# Shaping an antibody Fv against the DNA translocase FtsK

Target, FtsK: MAGELCIAWVKGWKEWHEQQAAAGDEDPLYAQVEAFVIEQQKVTISSVQRQFKIGYNRAARLVELLETKGVVSAMDSEGGRTVLRPRGTEGEKS

Starting Fv: VH: QVQLVQSGAEVKKPGASVKVSCKAFGYTFTYAYSHWVRQAPGQGLEWVGWIYNYNGKTNYAQKFQGRVTMTRDTSISTAYMELSRLRSDDTAVYYCAREYYYDSNLDIWGQGTMVTVSS VL: DIQMTQSPSSVSASVGDRVTIACRASESIDEFLNWYQQRPGKAPQLLIYAADTLASGVPSRFSGSGSGTDFTLTINSLQPEDFATYYCQQDYTPSYTFGGGTKLEIK

Modelled complex:
């Protein structure tokens, strides 16, 4: 039963996500990747890969999405990126 | 119904070029990387490169740098691989494969395109 | 490029046997290793990703393990349909690389 529920959840998740992708929604890991990068104040594709156990291209796409959303800078001439959000952005309101 | 359909077999002479197509069905083409992988007769799989279908960014295996060009046409959900200055050791089946944005693997493969280079 | 070395290059086994196939990376690739099965005359199919996670629909007799540089694929009760060539592939770096393959032959 538990294994079958896991499989059904994965199937439903893929179908739901393809429907969301057709509407232009983002990778479901995005929020977690954003939080991780903000906390680390460093961003590399390999660090995202290791943290989330994902391959190079998915991690690269997530980092590019971080750039689009203004969380990290564009790559400089040396291939580096700067994190553009400080730690604790939500906590500053309290 | 997610599938990749490749163009038909090709026979070429040394020095020519070949362009193989890979048409996508059943998913949002621009949310995927299109990979190309070849297999010479009786040999293993060899990664040629990828193109990100959204923006056309490419990455080629060092062995093919300068001879391979990958492109795509998003209006017809089709990826292309062109290999130039063909030689007999380019004889292989050329596969396209999908890496979708929520995956970290090559989960859907085309049927393969046999390219034969002989004089 | 990261070199992927598979061993053995071929193995003969009987139905019901436990078979283990090895894959070694020339430098650490953490868990970023996939396994593919290719039956004769067919395109490859994804079998295992992230070193140890079975792809959808893959029988539980298949398992993967390892991290860093040393990885294994195990088939616990070999079936006739498992006669195929198996490839490891790393996706840690932007340039993906495959192992040389291991051909599994049924005695």
């Amino acid at each position: 039963m538990a294994g079958e529920l896991c499989i059904a959840w994965v199937k439903g998740w893929k179908e739901w996500h393809e429907q969301q992708a057709a509407a232009g929604d983002e990778d479901p890991l995005y929020a977690q990747v954003e939080a991780f990068v903000i906390e680390q104040q460093k961003v590399t594709i390999s660090s995202v890969q290791r943290q989330f156990k994902i391959g190079y291209n998915r991690a690269a796409r997530l980092v590019e999405l971080l750039e689009t959303k203004g969380v990290v800078s564009a790559m400089d001439s040396e291939g580096g990126r700067t994190v553009l959000r400080p730690r604790g952005t939500e906590g500053e309101k309290s | 119904q997610v599938q990749l359909v490749q163009s038909g077999a090709e026979v070429k002479k040394p020095g020519a070029s070949v362009k193989v197509s890979c048409k996508a069905f059943g998913y949002t083409f621009t949310y995927a990387y299109s990979h190309w992988v070849r297999q010479a007769p009786g040999q293993g799989l060899e990664w040629v490169g990828w193109i990100y279908n959204y923006n056309g960014k490419t990455n080629y295996a060092q062995k093919f740098q300068g001879r391979v060009t990958m492109t795509r046409d998003t209006s017809i959900s089709t990826a292309y691989m062109e290999l130039s200055r063909l030689r007999s050791d380019d004889t292989a089946v050329y596969y396209c494969a999908r890496e979708y944005y929520y995956d970290s693997n090559l989960d859907i493969w085309g049927q393969g395109t046999m390219v034969t280079v002989s004089s | 490029d990261i070199q992927m070395t598979q061993s053995p290059s071929s193995v003969s086994a009987s139905v019901g046997d436990r078979v283990t196939i090895a894959c070694r990376a020339s430098e650490s690739i953490d868990e970023f290793l996939n396994w593919y099965q290719q039956r004769p005359g067919k395109a490859p199919q994804l079998l295992i990703y992230a070193a140890d996670t079975l792809a959808s629909g893959v029988p539980s007799r298949f398992s993967g393990s390892g991290s860093g540089t040393d990885f294994t694929l195990t088939i616990n009760s070999l079936q006739p349909e498992d006669f195929a060539t198996y490839y490891c592939q790393q996706d840690y770096t932007p340039s993906y690389t495959f192992g040389g393959g291991t051909k599994l032959e049924i005695k």

The site includes target Q49, R50, Y56, N57, R58 and R61 in helices, and D27, K53, I54 and G55 in loops. The light chain starts out facing the stretch from Q49 to N57, while the heavy chain meets N57, R58 and R61, among others. Binder residues are always marked heavy or light, all others belong to the target, and numbering is sequential along each chain.

All structures and binding effects here are computed with a model, not measured. Each variant is compared with the parent sequence, the best design up to that point.

## CDR-H3 and CDR-L3 around Y56 to R61

Following heavy Y101→F in CDR-H3, how does binding compare with the parent sequence? It is predicted to be comparable, so the parent stays. Phenylalanine still rests against target D27 and R61, suggesting that the hydroxyl and a lost backbone hydrogen bond to R58 matter little.

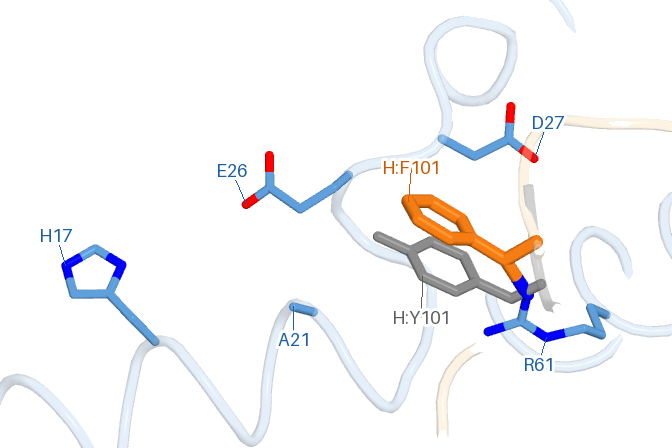
Heavy Y101→F near target D27 and R61, with the old side chain gray, the new one orange and target residues blue. Throughout, dashed lines are the polar contacts of just the one model drawn; only those that persist from model to model count as bonds in the text.

True or false: heavy Y101→E would cost some binding. False; modelled binding is retained, though with no gain to carry forward. Glutamate touches target R61 without forming a salt bridge, and in the shifted pose heavy Y102 takes over the D27 contact.

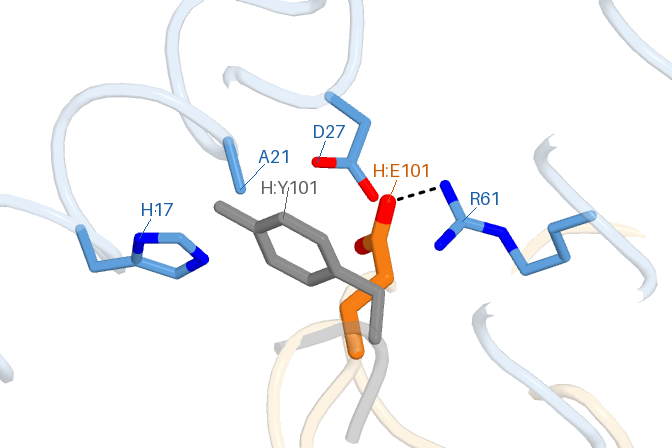
Heavy Y101→E near target D27 and R61.

Is light D91→S in CDR-L3 deleterious to binding? No, it is predicted to be neutral, and the parent stays. This position bonds to target Y56 backbone to backbone, which serine does too, probably explaining the tolerance.

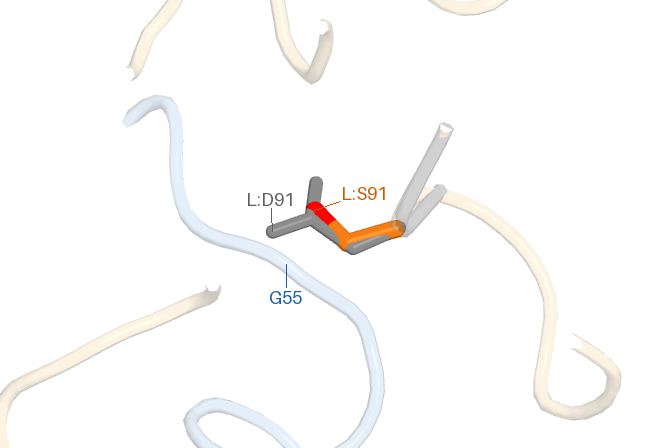
Light D91→S beside target G55, with the old binder overlaid on the new pose.

Is binding preserved in the heavy Y101→I variant? It is preserved and greatly improved in the prediction, making this the parent sequence. Isoleucine gives up target D27 but still lies against R61, and its backbone now hydrogen-bonds to R61 in place of R58.

As the pose shifts, heavy Y33 moves its hydrogen bond from the N57 backbone to R61, and heavy Y102 settles against D27 and R58. The compact, branched side chain may allow a fit around R61 that tyrosine, phenylalanine and glutamate do not.

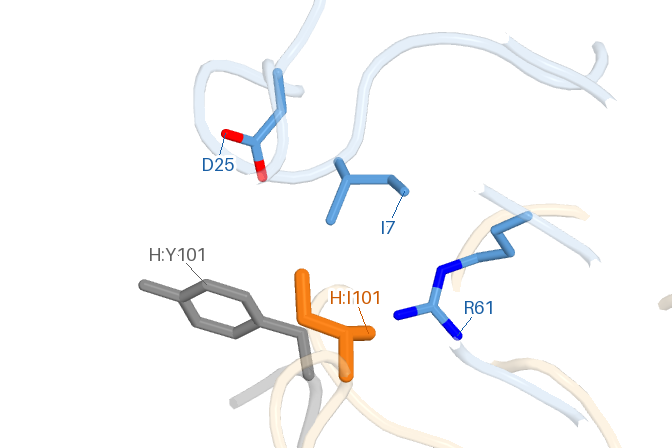
Heavy Y101→I with target I7, D25 and R61, the old binder overlaid on the new pose.

How does light Y96→F, in CDR-L3, compare with this parent? It is expected to bind about as well and is not adopted. The pose shifts and the ring, lacking its hydroxyl, only grazes target N57, so the former hydrogen bond there seems dispensable.

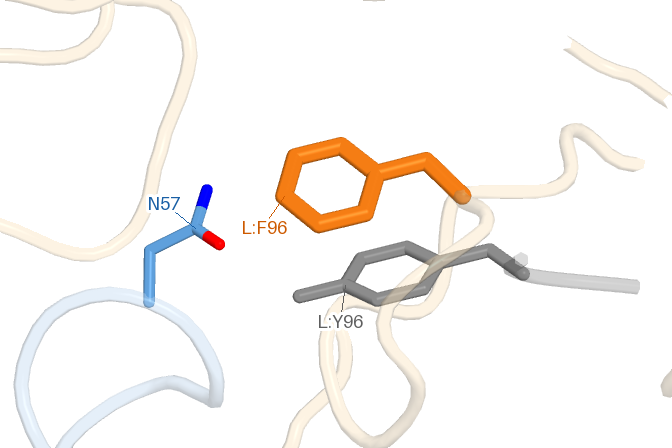
Light Y96→F beside target N57.

## The contacts with N57 and R50

True or false: heavy E99→Y/light D30→E would cost binding. True; much predicted binding is lost, and both are discarded. Light E30 in CDR-L1 keeps the salt bridge to target R50. Heavy Y99 in CDR-H3 presses against N57 and R58 without glutamate's hydrogen bond to N57, and the shifted pose loses the bonds from heavy Y33 and I101 to R61. The bulky ring is a plausible cause, but this pair cannot establish that.

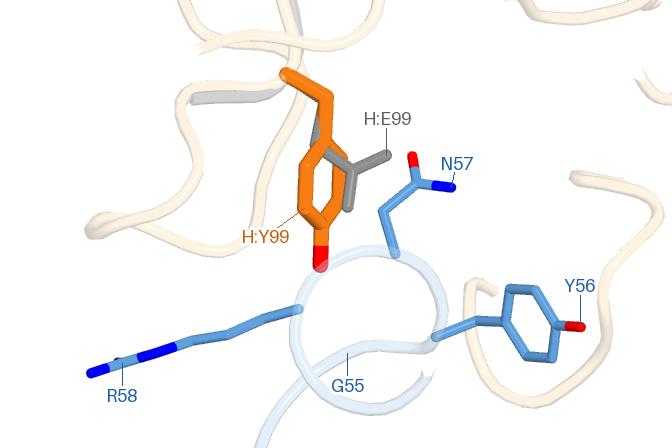
Heavy E99→Y with target G55 to R58, the old binder overlaid on the new pose.

Is heavy E99→Q/light Y92→D deleterious? No; it is computed to be advantageous, and both substitutions enter the parent sequence. Glutamine keeps the hydrogen bond to target N57. In CDR-L3, aspartate trades tyrosine's packing against S46 and Q49 for a side-chain hydrogen bond to Q49 and a salt bridge to R50. These may outweigh the CDR-H3 contacts lost as the pose shifts, although neither substitution can be credited alone.

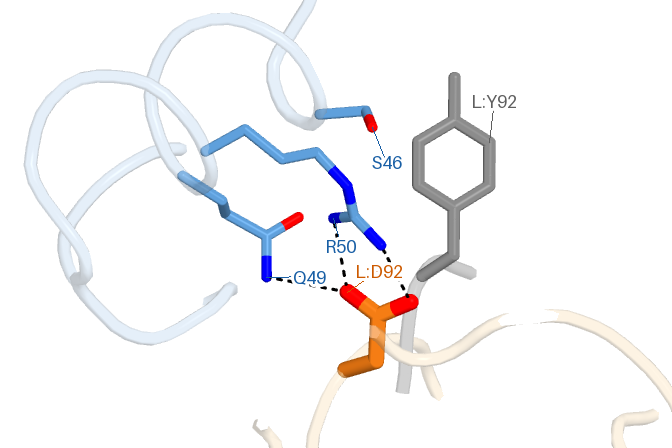
Light Y92→D with target S46, Q49 and R50.

Is binding preserved with light T93→K next door? Yes, essentially, in the model, and the parent stays. Lysine lies against target Y56, which threonine only brushes, but brings a positive charge near R50. The two effects may cancel.

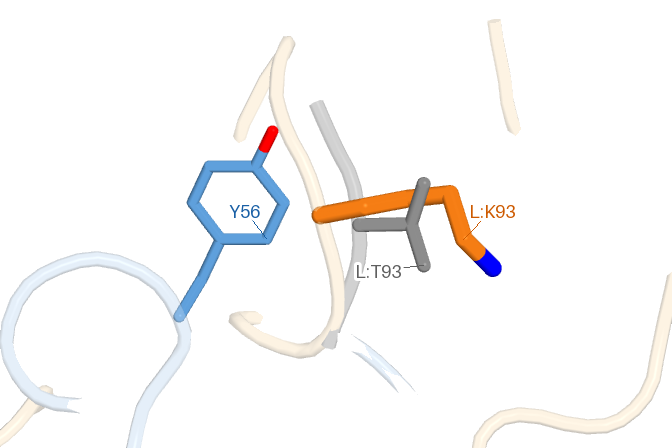
Light T93→K beside target Y56.

## CDR-H3 near R58 and G55

Following heavy Y102→N/light Y96→M, how does the binder compare with its parent? It is predicted to bind worse, so neither is kept. Asparagine retains contact with target R58 and adds hydrogen bonds to R58 and R61, while methionine loses tyrosine's faint contact with Y56 and N57. Losing either aromatic ring could be responsible.

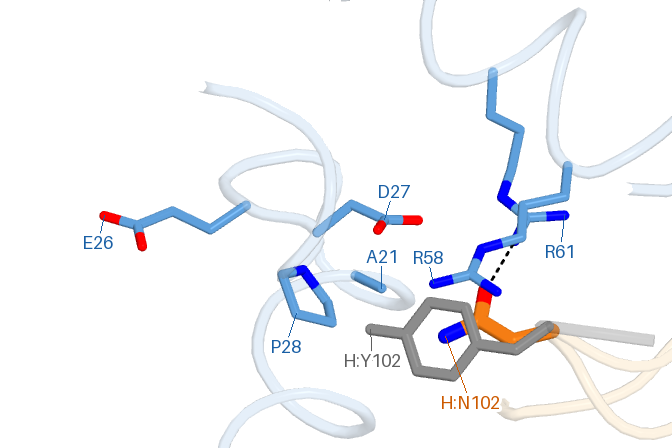
Heavy Y102→N with target D27, P28, R58 and R61.

True or false: heavy S104→D would cost binding. True, predicted binding falls, and serine stays. Aspartate turns a marginal contact with target G55 into packing and a hydrogen bond to its backbone. These gains do not explain the loss, though confining a charge without a partner might.

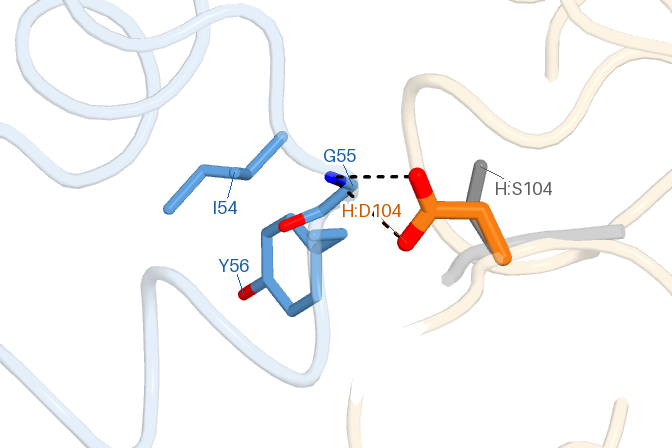
Heavy S104→D with target I54, G55 and Y56.

## CDR-L3 against Q49, R50 and Y56

Is light D92→G deleterious? Yes, it is in the prediction, so aspartate stays. Glycine keeps the backbone hydrogen bond to target Q49 but loses the side-chain bond and the R50 salt bridge, suggesting that these contribute.

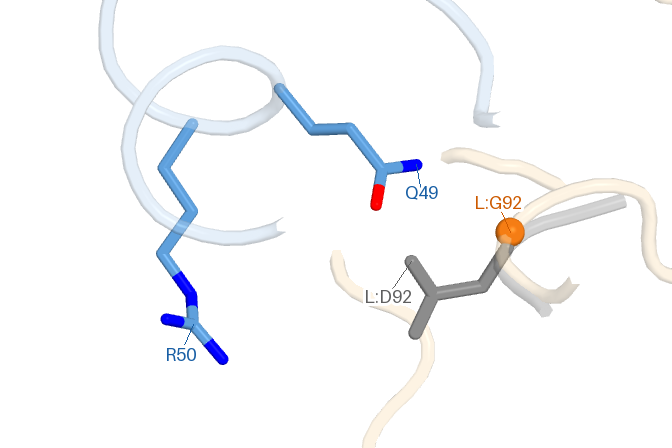
Light D92→G with target Q49 and R50.

Is binding preserved when light Y96→F is made in the present parent? It is preserved and improved in the model, and this becomes the parent sequence. Here tyrosine already lacks its hydrogen bond and only skims target Y56 and N57, whereas phenylalanine packs against Y56. Heavy Y33 also gains packing with R61, and light E31 a salt bridge to K53. The substitution was neutral earlier, perhaps because the hydroxyl then had a bond to lose.

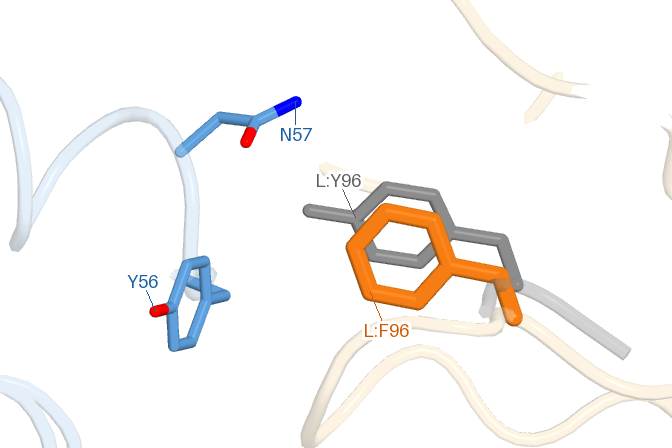
Light Y96→F with target Y56 and N57.

Following light D92→V, how does binding compare? It is expected to be weaker, and the variant is dropped. Like glycine, valine keeps only the backbone bond to target Q49. A side chain of similar size apparently cannot replace the carboxylate's bonds to Q49 and R50.

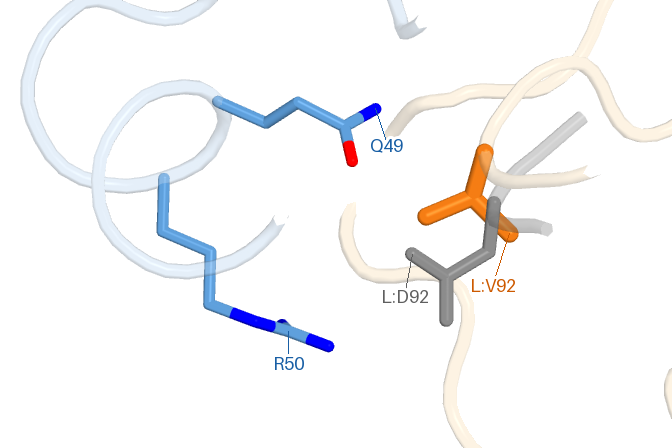
Light D92→V with target Q49 and R50.

True or false: light T93→S would cost binding. True; computed binding declines, so threonine stays. Both residues scarcely reach target Y56, and the contacts offer no clear explanation.

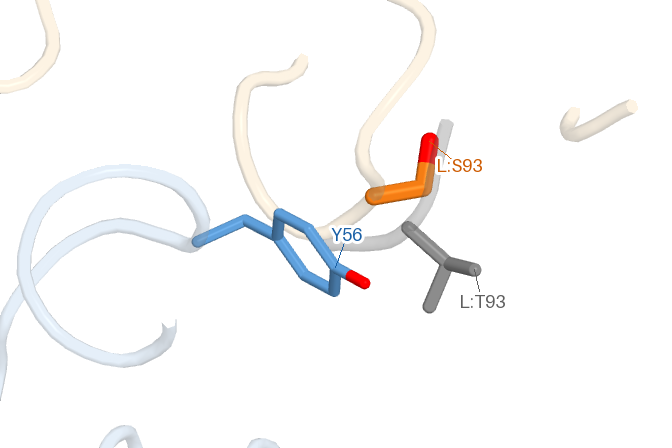
Light T93→S beside target Y56.

## The heavy-chain loops

Is heavy Y102→D deleterious? Yes, it is predicted to be, and tyrosine stays. The ring rests against target P28 and R58. Aspartate forms salt bridges to R58 and R61, but gives up P28 and sits near the negative D27. As with asparagine here, added polar contacts accompany a worse result, suggesting that the ring's packing is worth more.

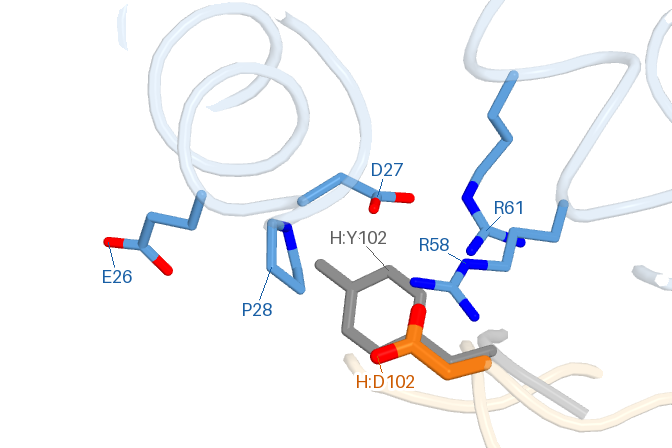
Heavy Y102→D with target D27, P28, R58 and R61.

Is binding preserved in the heavy Q99→Y variant? No, modelled binding is sharply reduced, and glutamine stays. Tyrosine exchanges the hydrogen bond to target N57 for packing against G55 and N57 and a bond to the Y56 backbone. Despite new bonds elsewhere, heavy Y33 and I101 again lose theirs to R61. Tyrosine acts alone this time, supporting the idea that its bulk disturbs the neighbouring contacts.

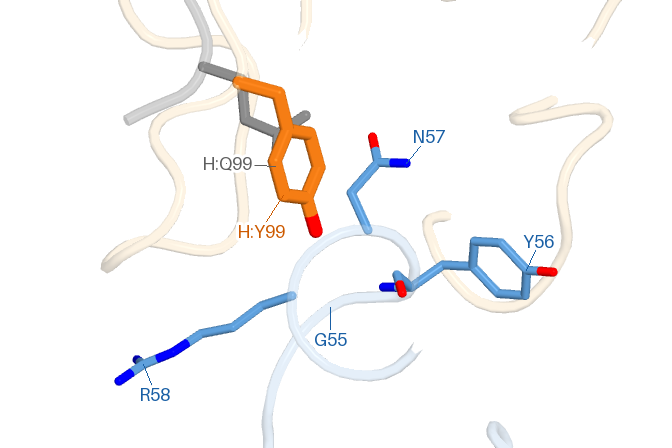
Heavy Q99→Y with target G55 to R58.

Following heavy Y54→V in CDR-H2, how does the binder compare? It is predicted to bind comparably, so the parent stays. Valine touches target Q19 where tyrosine met A23 and G24, which suggests a tolerant position.

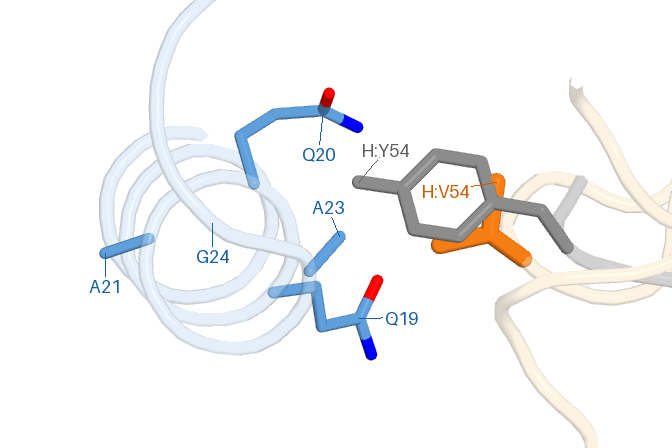
Heavy Y54→V with target Q19, A23 and G24.

## The interface as a whole

The best design carries heavy E99→Q/Y101→I and light Y92→D/Y96→F, and is predicted to bind far better than the starting Fv.

Its sequence: VH: QVQLVQSGAEVKKPGASVKVSCKAFGYTFTYAYSHWVRQAPGQGLEWVGWIYNYNGKTNYAQKFQGRVTMTRDTSISTAYMELSRLRSDDTAVYYCARQYIYDSNLDIWGQGTMVTVSS VL: DIQMTQSPSSVSASVGDRVTIACRASESIDEFLNWYQQRPGKAPQLLIYAADTLASGVPSRFSGSGSGTDFTLTINSLQPEDFATYYCQQDDTPSFTFGGGTKLEIK

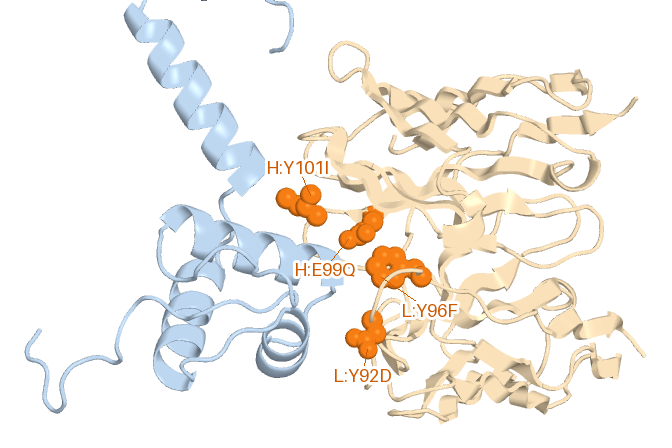
The final complex, with the target pale blue, the binder pale orange and side chains that differ from the start as orange spheres.

On the light chain, the predictions favor acidic residues facing target R50 and K53. The evidence is strongest for light D92, where glycine and valine both fall short, while light D30 and E31 add modelled salt bridges. Light F32 covers Q49, K53 and I54, and in this setting light F96 is preferred against Y56.

On the heavy chain, they favor a slender hydrogen-bonding residue such as Q99 at target N57, branched heavy I101 alongside heavy Y33 at R61, and aromatic heavy Y102 against P28 and R58. Heavy 54 and light 91 tolerate the replacements tried.

Above all, the predictions argue against tyrosine at heavy 99. They also disfavor serine at light 93 and aspartate at heavy 102 or 104, so even on this arginine-rich surface, the value of an acidic side chain depends on where it sits.